Mutating an antibody Fv against a histidine kinase

The target is a histidine kinase from Mizugakiibacter sediminis, possibly a single domain of it: MRVGELCNREVVFVRSDETARAAAEVMREFHVGDVVVVVERNGRNMPAGVVTDRDLAIEVVAKGVDPDAITAGDMITQRVVCAELEESYADVLDRMRRAGVRRMPVVDVHGALVGILALDDVLRFVSQQLAEIAQLITVQPQREAMVRA

The starting Fv, numbered sequentially along each chain, is: VH: QVQLQESGPGLVKPSETLSLTCTVSGGSIRLKFWSWIRQPPGKGLEWIGYILNPVTVIYNPSLKSRVTISVDTAKNQFSLNLNSVTAADTAVYYCARLLDTRKKSSRNDEDQDVWGQGTPVTVSS VL: DIVMTQSPLSLPVTPGEPASMSCRSSQSLVDDKGNNYLDWYLQKPGQSPQLLIYLASKRASGVSDRFSGSGSGTNFTLKISRVEAEDVGVYYCMQDHDSPYTFGPGTKVDIK

The two are predicted to dock like this:
Amino acid sequence: MRVGELCNREVVFVRSDETARAAAEVMREFHVGDVVVVVERNGRNMPAGVVTDRDLAIEVVAKGVDPDAITAGDMITQRVVCAELEESYADVLDRMRRAGVRRMPVVDVHGALVGILALDDVLRFVSQQLAEIAQLITVQPQREAMVRA
Amino acid sequence: QVQLQESGPGLVKPSETLSLTCTVSGGSIRLKFWSWIRQPPGKGLEWIGYILNPVTVIYNPSLKSRVTISVDTAKNQFSLNLNSVTAADTAVYYCARLLDTRKKSSRNDEDQDVWGQGTPVTVSS
Amino acid sequence: DIVMTQSPLSLPVTPGEPASMSCRSSQSLVDDKGNNYLDWYLQKPGQSPQLLIYLASKRASGVSDRFSGSGSGTNFTLKISRVEAEDVGVYYCMQDHDSPYTFGPGTKVDIK
């Protein structure tokens, strides 16, 4: 199963020049704890980093900074971990574990942001596989009982 | 304003690695796309690739197997490594920040197309 | 890769007269908003390239209004209304619509 088949193509992001307040408002509106920060390159949104609600607490609230005076770009370290559309979900899970993240931006061959893969998406896929296996276990005893009766 | 300066050895032996550094002054390297372009003697320009950050880096497919572009934000520098060079890699190498915005300037903060002077590199035994 | 071609490759000019050169791309350079990702550069002898025109028709900051760009899709033109001695050099078109970014072979402009 490839990342492109599992990922959510509706991506929550902010531009690097948007304010910390705007990032917080996006987090609230979409019920997410982080947003991807992008820089546009010729109509493509290129991932520059991620801002988390923890980053807002530390960089805005703790420092007493006006949330309209600091941008999403100011808060990131430009360290971002991305998955590619053609990667296996297993390779991405390994990188999520090592990076300590539950969500990973998904990029195309141009490096442009095209989706987001959350642990929930993978869990949903695995749960569906387990349910299908469980259905096979249930069907086999029922078929045997019917044949022997 | 923003200025770029290439540095590195001008002579590289065949099969070795060409390494160049571009130093950015007058502005921050953060959140911008930084390119390497080369020009063989008497010939046209070839785009090598660009970098925004270590994950967002794009290479010319013709060079992808041999090239690495990296950024060091602490030093405000970005670099080019080209492995296994041959005489065909002899060129003037430019670092650049290519203009990519359709927006006009606002608040007197202007993104401009900026090129280094270029550094000649010869690959010779 | 998007292949860029330029015509003519050599353009002898007389100061005070107009000059025109063309650039053609193997694929359309227009996006869904109508922007044409075609730039024109001038490389004067012994210098780095300098941007003249971006988005097919917009002059870069500090560029004389003697330079104008036009065209759309796959065919583009750079015009100099009155050539001056400092206009000598090689003019490159470049596309940054799609990676890899590619340059044309150049039009060498020289005084007759």

All structures and binding effects here are computed, and only experiments could confirm them.

The first design, heavy L99A in CDR-H3, is predicted to bind more tightly. Leu99 has no lasting contact with the target, and alanine only grazes target Arg41. Elsewhere, heavy Tyr50 settles against that arginine and heavy Thr101 and Arg102 reach target Asn42, although contacts with target Ile76 and His110 lapse. Removing bulk may let the surrounding residues fit better. This design becomes the parent.

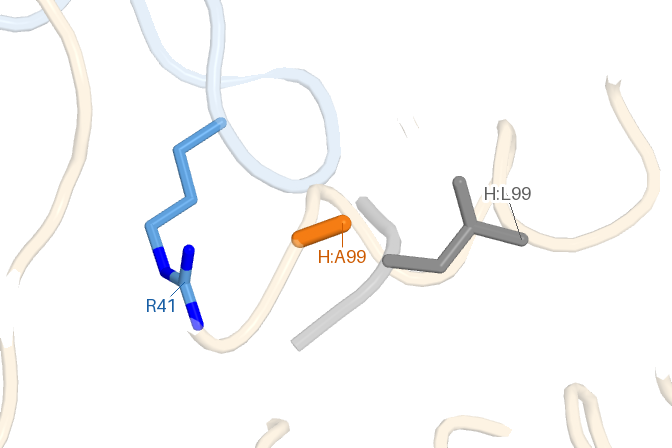
Heavy L99A beside target Arg41, with the old side chain gray, the new one orange and the target blue. Here and below, any dashes link polar atoms that lie close in one sampled model; the text goes by what most predictions agree on, which may be fewer bonds.

Next door, heavy D100N is expected to reduce affinity sharply. Aspartate lies against target Arg41 and hydrogen bonds to the backbone of target Asn42. Asparagine keeps both contacts and adds a bond to the backbone of target Glu40, while light Asp96 gains a salt bridge to target Arg41 and heavy Arg102 leaves target Asn42. These shifts do not explain so large a drop. The parent keeps aspartate.

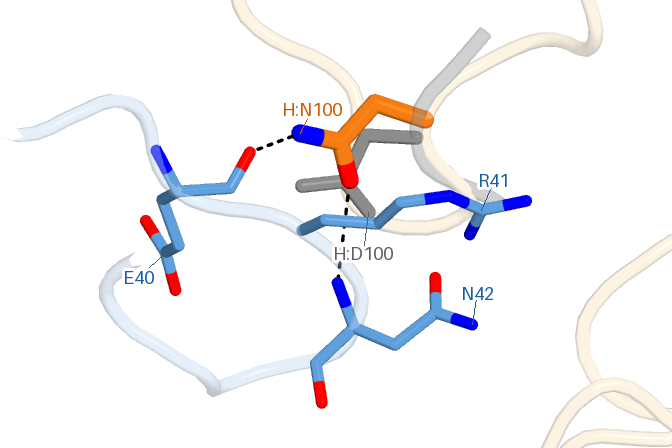
Heavy D100N with target Glu40, Arg41 and Asn42.

Light Y101S, in CDR-L3, leaves predicted binding about the same. Tyrosine hydrogen bonds to target Arg41, whereas the much shorter serine makes no stable contact. A new salt bridge from light Asp96 to the same arginine may compensate. The mutation is not kept.

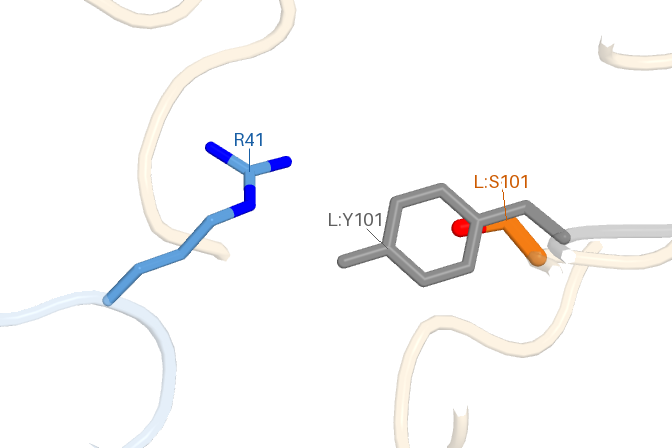
Light Y101S with target Arg41.

For heavy P54M, in CDR-H2, the predicted effect is neutral. Proline does not consistently touch the target, while methionine rests against target Arg79. Heavy Leu31 also gains contact with target Ser16, and heavy Val55 with target Pro47. The extra packing brings no clear benefit, so the parent stands.

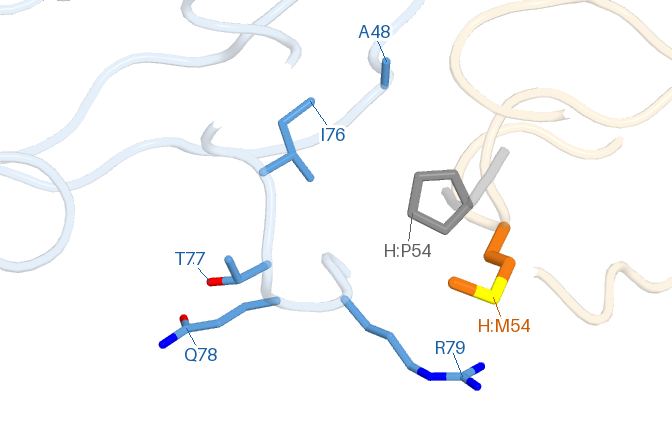
Heavy P54M near target Ala48, Gln78 and Arg79.

At the same position, heavy P54D is expected to enhance affinity. Aspartate forms a salt bridge with target Arg79, pairing opposite charges where proline offers no contact. Heavy Leu31 and Val55 gain the same packing as with methionine, so that alone is unlikely to account for the improvement. This design, heavy L99A + P54D, becomes the parent.

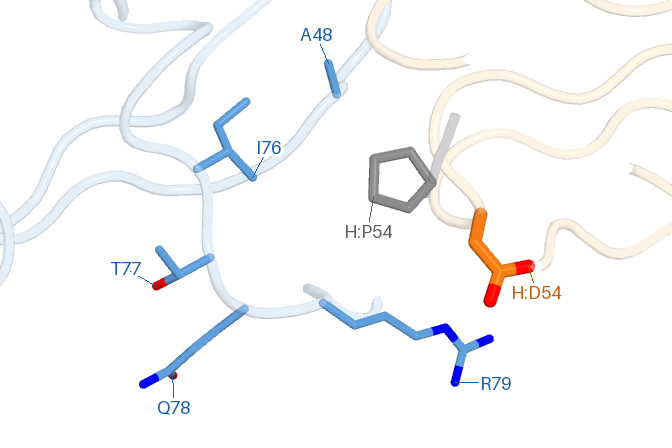
Heavy P54D near target Ala48, Gln78 and Arg79.

Heavy D54N is level with the new parent by the score. The salt bridge to target Arg79 disappears, and asparagine merely brushes target Val80. Charge is therefore probably not the whole explanation for aspartate's advantage over proline. Both aspartate and asparagine are short, polar and common in turns, and may simply suit this loop. Aspartate stays.

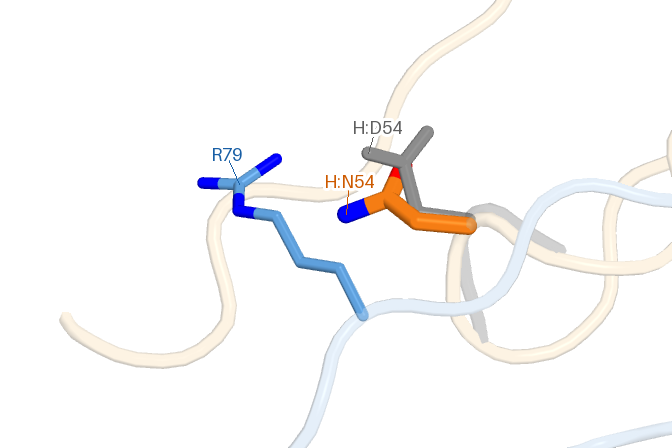
Heavy D54N with target Arg79.

Heavy D100N, now made in the parent carrying heavy Asp54, is predicted to bind about as tightly as that parent. Asparagine stays against target Arg41, but the hydrogen bond moves from the backbone of target Asn42 to that of Glu40, and heavy Thr101 also loses its bond to target Asn42. The mutation is not kept. Its earlier large penalty is absent, a warning that a result in one parent need not transfer to another.

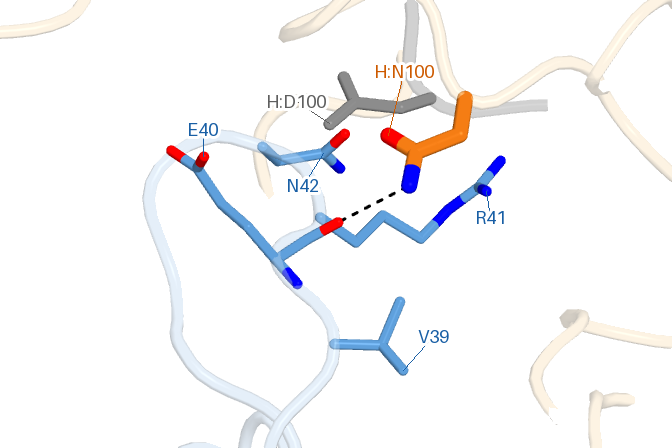
Heavy D100N with target Val39, Glu40, Arg41 and Asn42.

With light H97K, in CDR-L3, expected affinity is essentially unchanged. Histidine and lysine both bond to target Arg44 through their own backbone, an interaction that needs no particular side chain. The parent retains histidine.

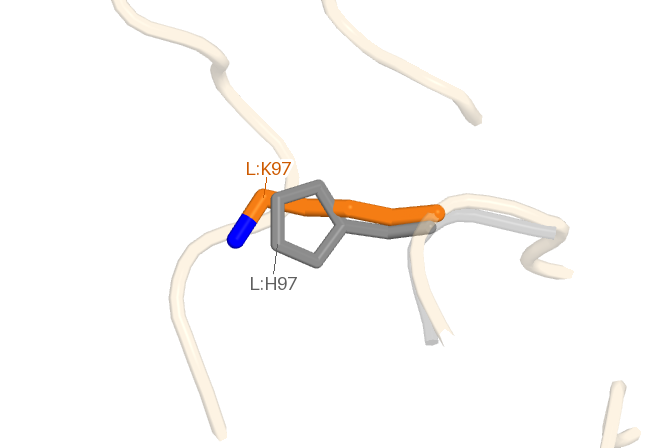
A close-up of light H97K.

Heavy T101V, in CDR-H3, is about as likely to bind as the parent, by the model. Threonine makes a backbone hydrogen bond to target Asn42, while valine, similar in shape but lacking the hydroxyl, holds no contact. Heavy Asp100 and Arg102 also lose their packing against target Arg41 and Asn42, respectively. These contacts appear dispensable here, but with nothing gained, threonine stays.

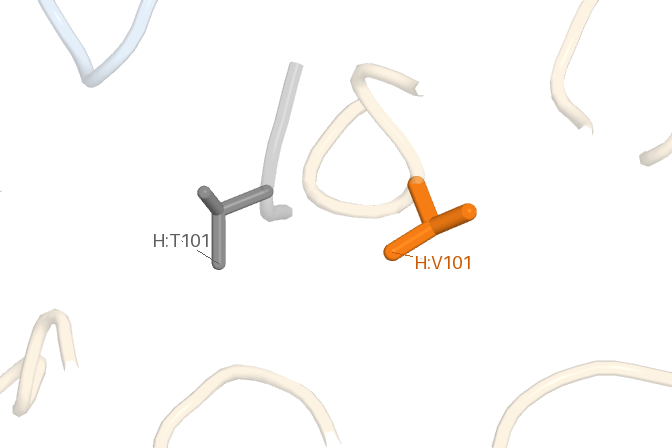
Heavy T101V, with the old binder superimposed on the new pose.

In CDR-H1, heavy R30K has a neutral predicted effect. Arginine hydrogen bonds to the backbone of target Gly73 and Ile76. Lysine preserves the positive charge but neither bond, which suggests that these bonds add little net stability, perhaps because water can replace them. The parent is unchanged.

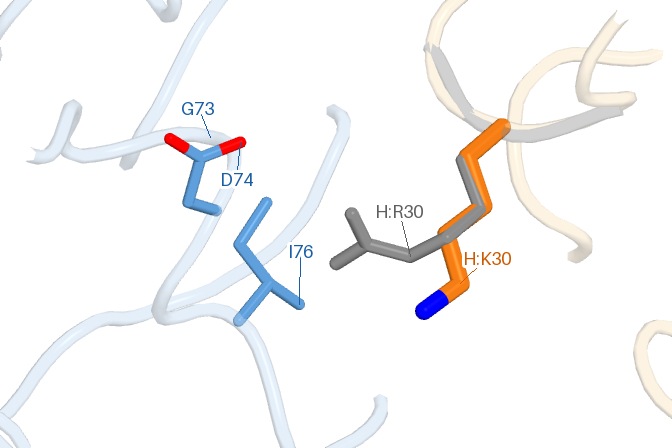
Heavy R30K with target Gly73, Asp74 and Ile76.

Light Y101F is neither superior nor inferior by the score. In this parent the tyrosine only skims target Arg41. Phenylalanine, without the hydroxyl, packs against it, and light Asp96 gains a salt bridge to it. Together with the earlier serine, this suggests that neither ring nor hydroxyl is essential. Tyrosine is retained.

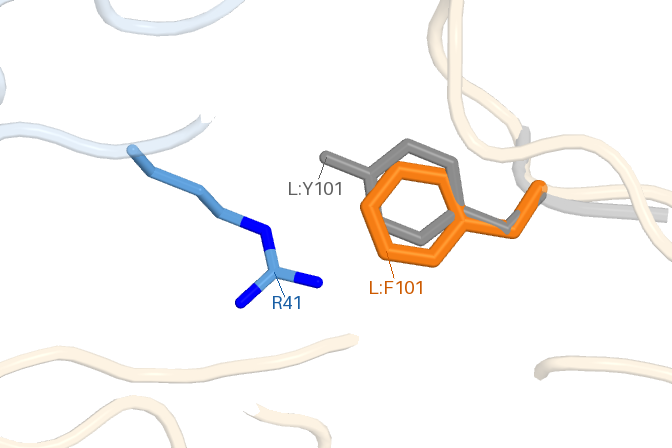
Light Y101F with target Arg41.

Heavy L31I, in CDR-H1, is predicted to bind much more weakly. Leucine nestles against target Ser16, Val39 and Gly73. Isoleucine keeps the serine and glycine contacts but loses the valine, and heavy Arg102 comes away from target Asn42. The two side chains are equal in size and similarly hydrophobic, so shape is the likely issue: branching closer to the backbone may keep isoleucine from reaching target Val39. Leucine stays.

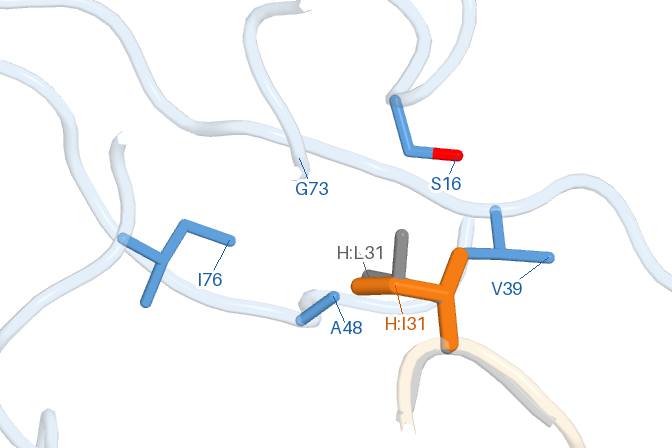
Heavy L31I among target Ser16, Val39, Ala48, Gly73 and Ile76.

Light Y37H, in CDR-L1, is expected to leave affinity about where it is. Tyrosine lies against target Asn42, which the smaller histidine ring hardly reaches. Heavy Thr101, light His97 and light Asp98 lose contacts with target Asn42, Arg44 and His110, respectively, while heavy Thr56 gains packing against target Met46. This polar region seems to tolerate rearrangement. The mutation is not carried forward.

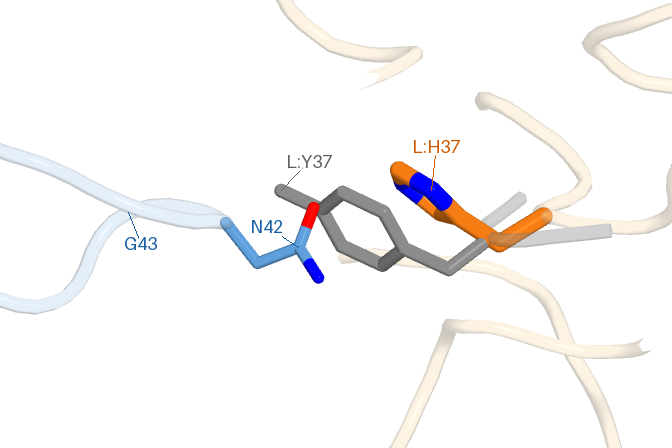
Light Y37H with target Asn42 and Gly43.

The predicted effect of light D98T, in CDR-L3, is negligible. Aspartate forms a salt bridge with target Arg44 and leans on target His110, whereas uncharged threonine keeps only a glancing contact with the histidine. A salt bridge can barely repay the cost of stripping water from its charges, which may be the case here. The parent keeps aspartate.

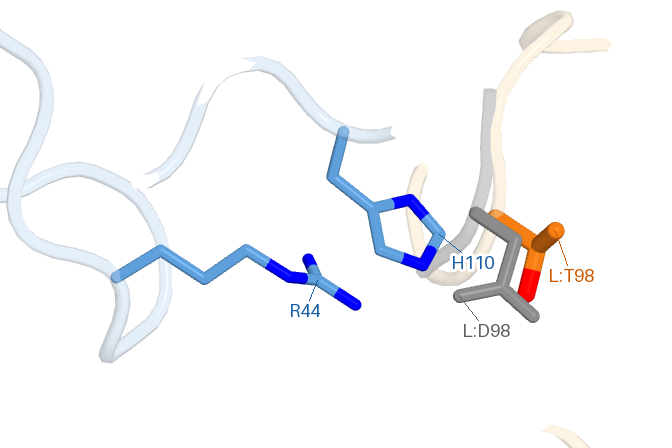
Light D98T with target Arg44 and His110.

Light H97Y is, by the model, no more or less likely to bind. The backbone hydrogen bond to target Arg44 survives with a large aromatic side chain just as it does with lysine, supporting the view that this position contributes through its main chain. Histidine remains.

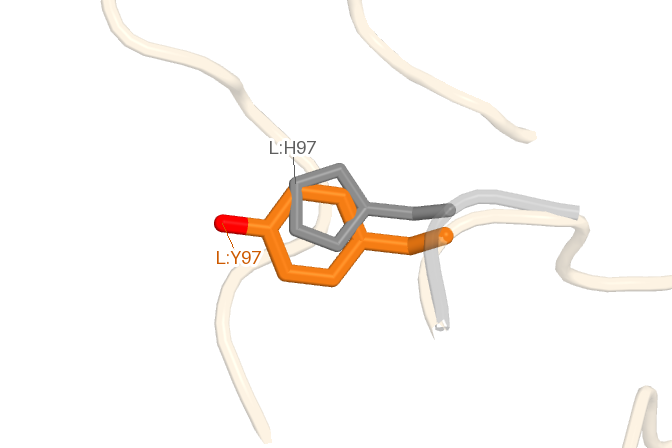
A close-up of light H97Y.

Heavy D100H is inferior to the parent by the score. Histidine still rests against target Arg41 but lacks aspartate's bond to the backbone of target Asn42. Heavy Leu98 also loses its backbone bond to target Arg41, and heavy Arg102 its salt bridge to target Glu40. The bulkier ring may displace CDR-H3, since asparagine spares those neighboring interactions in both parents. Aspartate stays.

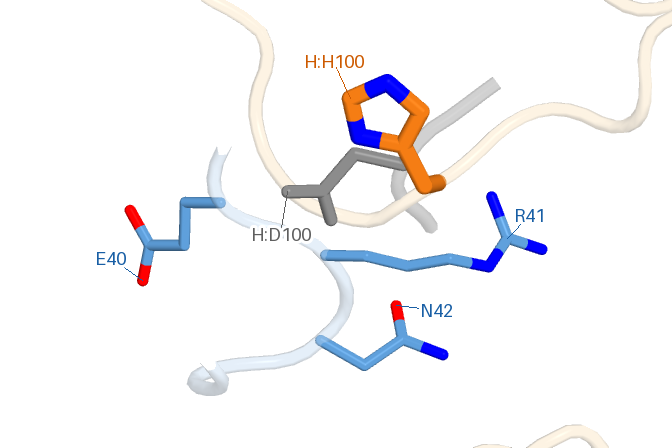
Heavy D100H with target Glu40, Arg41 and Asn42.

For heavy L31K, the predicted effect is negative. Lysine keeps leucine's contact with target Gly73 and gains a salt bridge to target Asp74, but gives up target Ser16 and Val39. As with isoleucine, the drop accompanies loss of the valine contact, and the new charge pair may be why it is less severe. The mutation is not kept.

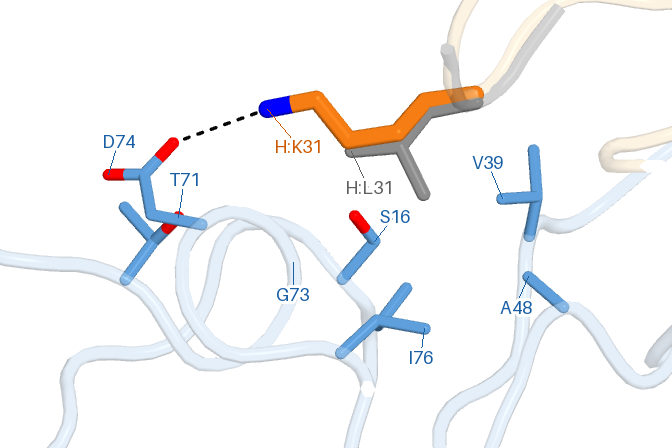
Heavy L31K among target Ser16, Val39, Gly73 and Asp74.

The best design overall is heavy L99A + P54D, which is predicted to bind much more tightly than the starting Fv and has a confidently modelled interface. Its sequence is: VH: QVQLQESGPGLVKPSETLSLTCTVSGGSIRLKFWSWIRQPPGKGLEWIGYILNDVTVIYNPSLKSRVTISVDTAKNQFSLNLNSVTAADTAVYYCARLADTRKKSSRNDEDQDVWGQGTPVTVSS VL: DIVMTQSPLSLPVTPGEPASMSCRSSQSLVDDKGNNYLDWYLQKPGQSPQLLIYLASKRASGVSDRFSGSGSGTNFTLKISRVEAEDVGVYYCMQDHDSPYTFGPGTKVDIK

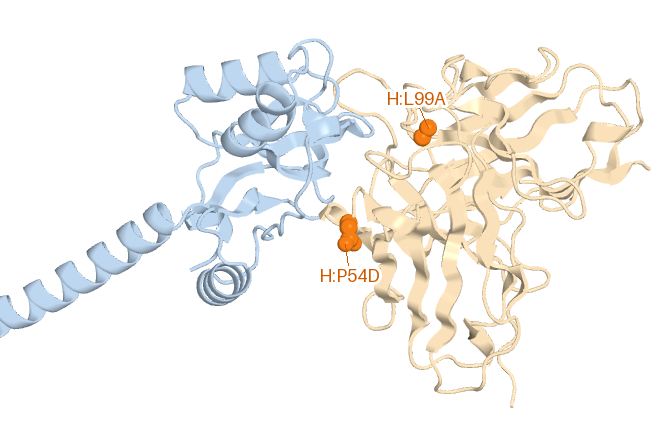
The whole final complex, with the target pale blue, the binder pale orange and the side chains of heavy L99A + P54D as orange spheres.

Against this target, the predictions favor well-fitted hydrophobic packing around target Val39 and Met46. Heavy position 31 does best with leucine, which reaches the valine. Heavy Phe33 and Leu52 cover both target residues, though neither is tested by mutation. Alongside them, CDR-H3 holds target Glu40, Arg41 and Asn42 through backbone hydrogen bonds and the salt bridge from heavy Arg102. That loop fares best with a small alanine at heavy 99 and aspartate at heavy 100. Near target Arg79, heavy 54 favors a short polar side chain, either aspartate or asparagine.

The predictions argue against isoleucine or lysine at heavy 31 and histidine at heavy 100, where asparagine is also a risk, depending on the parent. Heavy 30 and 101 and light 37, 97, 98 and 101 tolerate the mutations tried without benefiting from them. Overall, the predictions favor preserving the fit at target Val39 and along Glu40 to Asn42 over adding a salt bridge or hydrogen bond at its expense.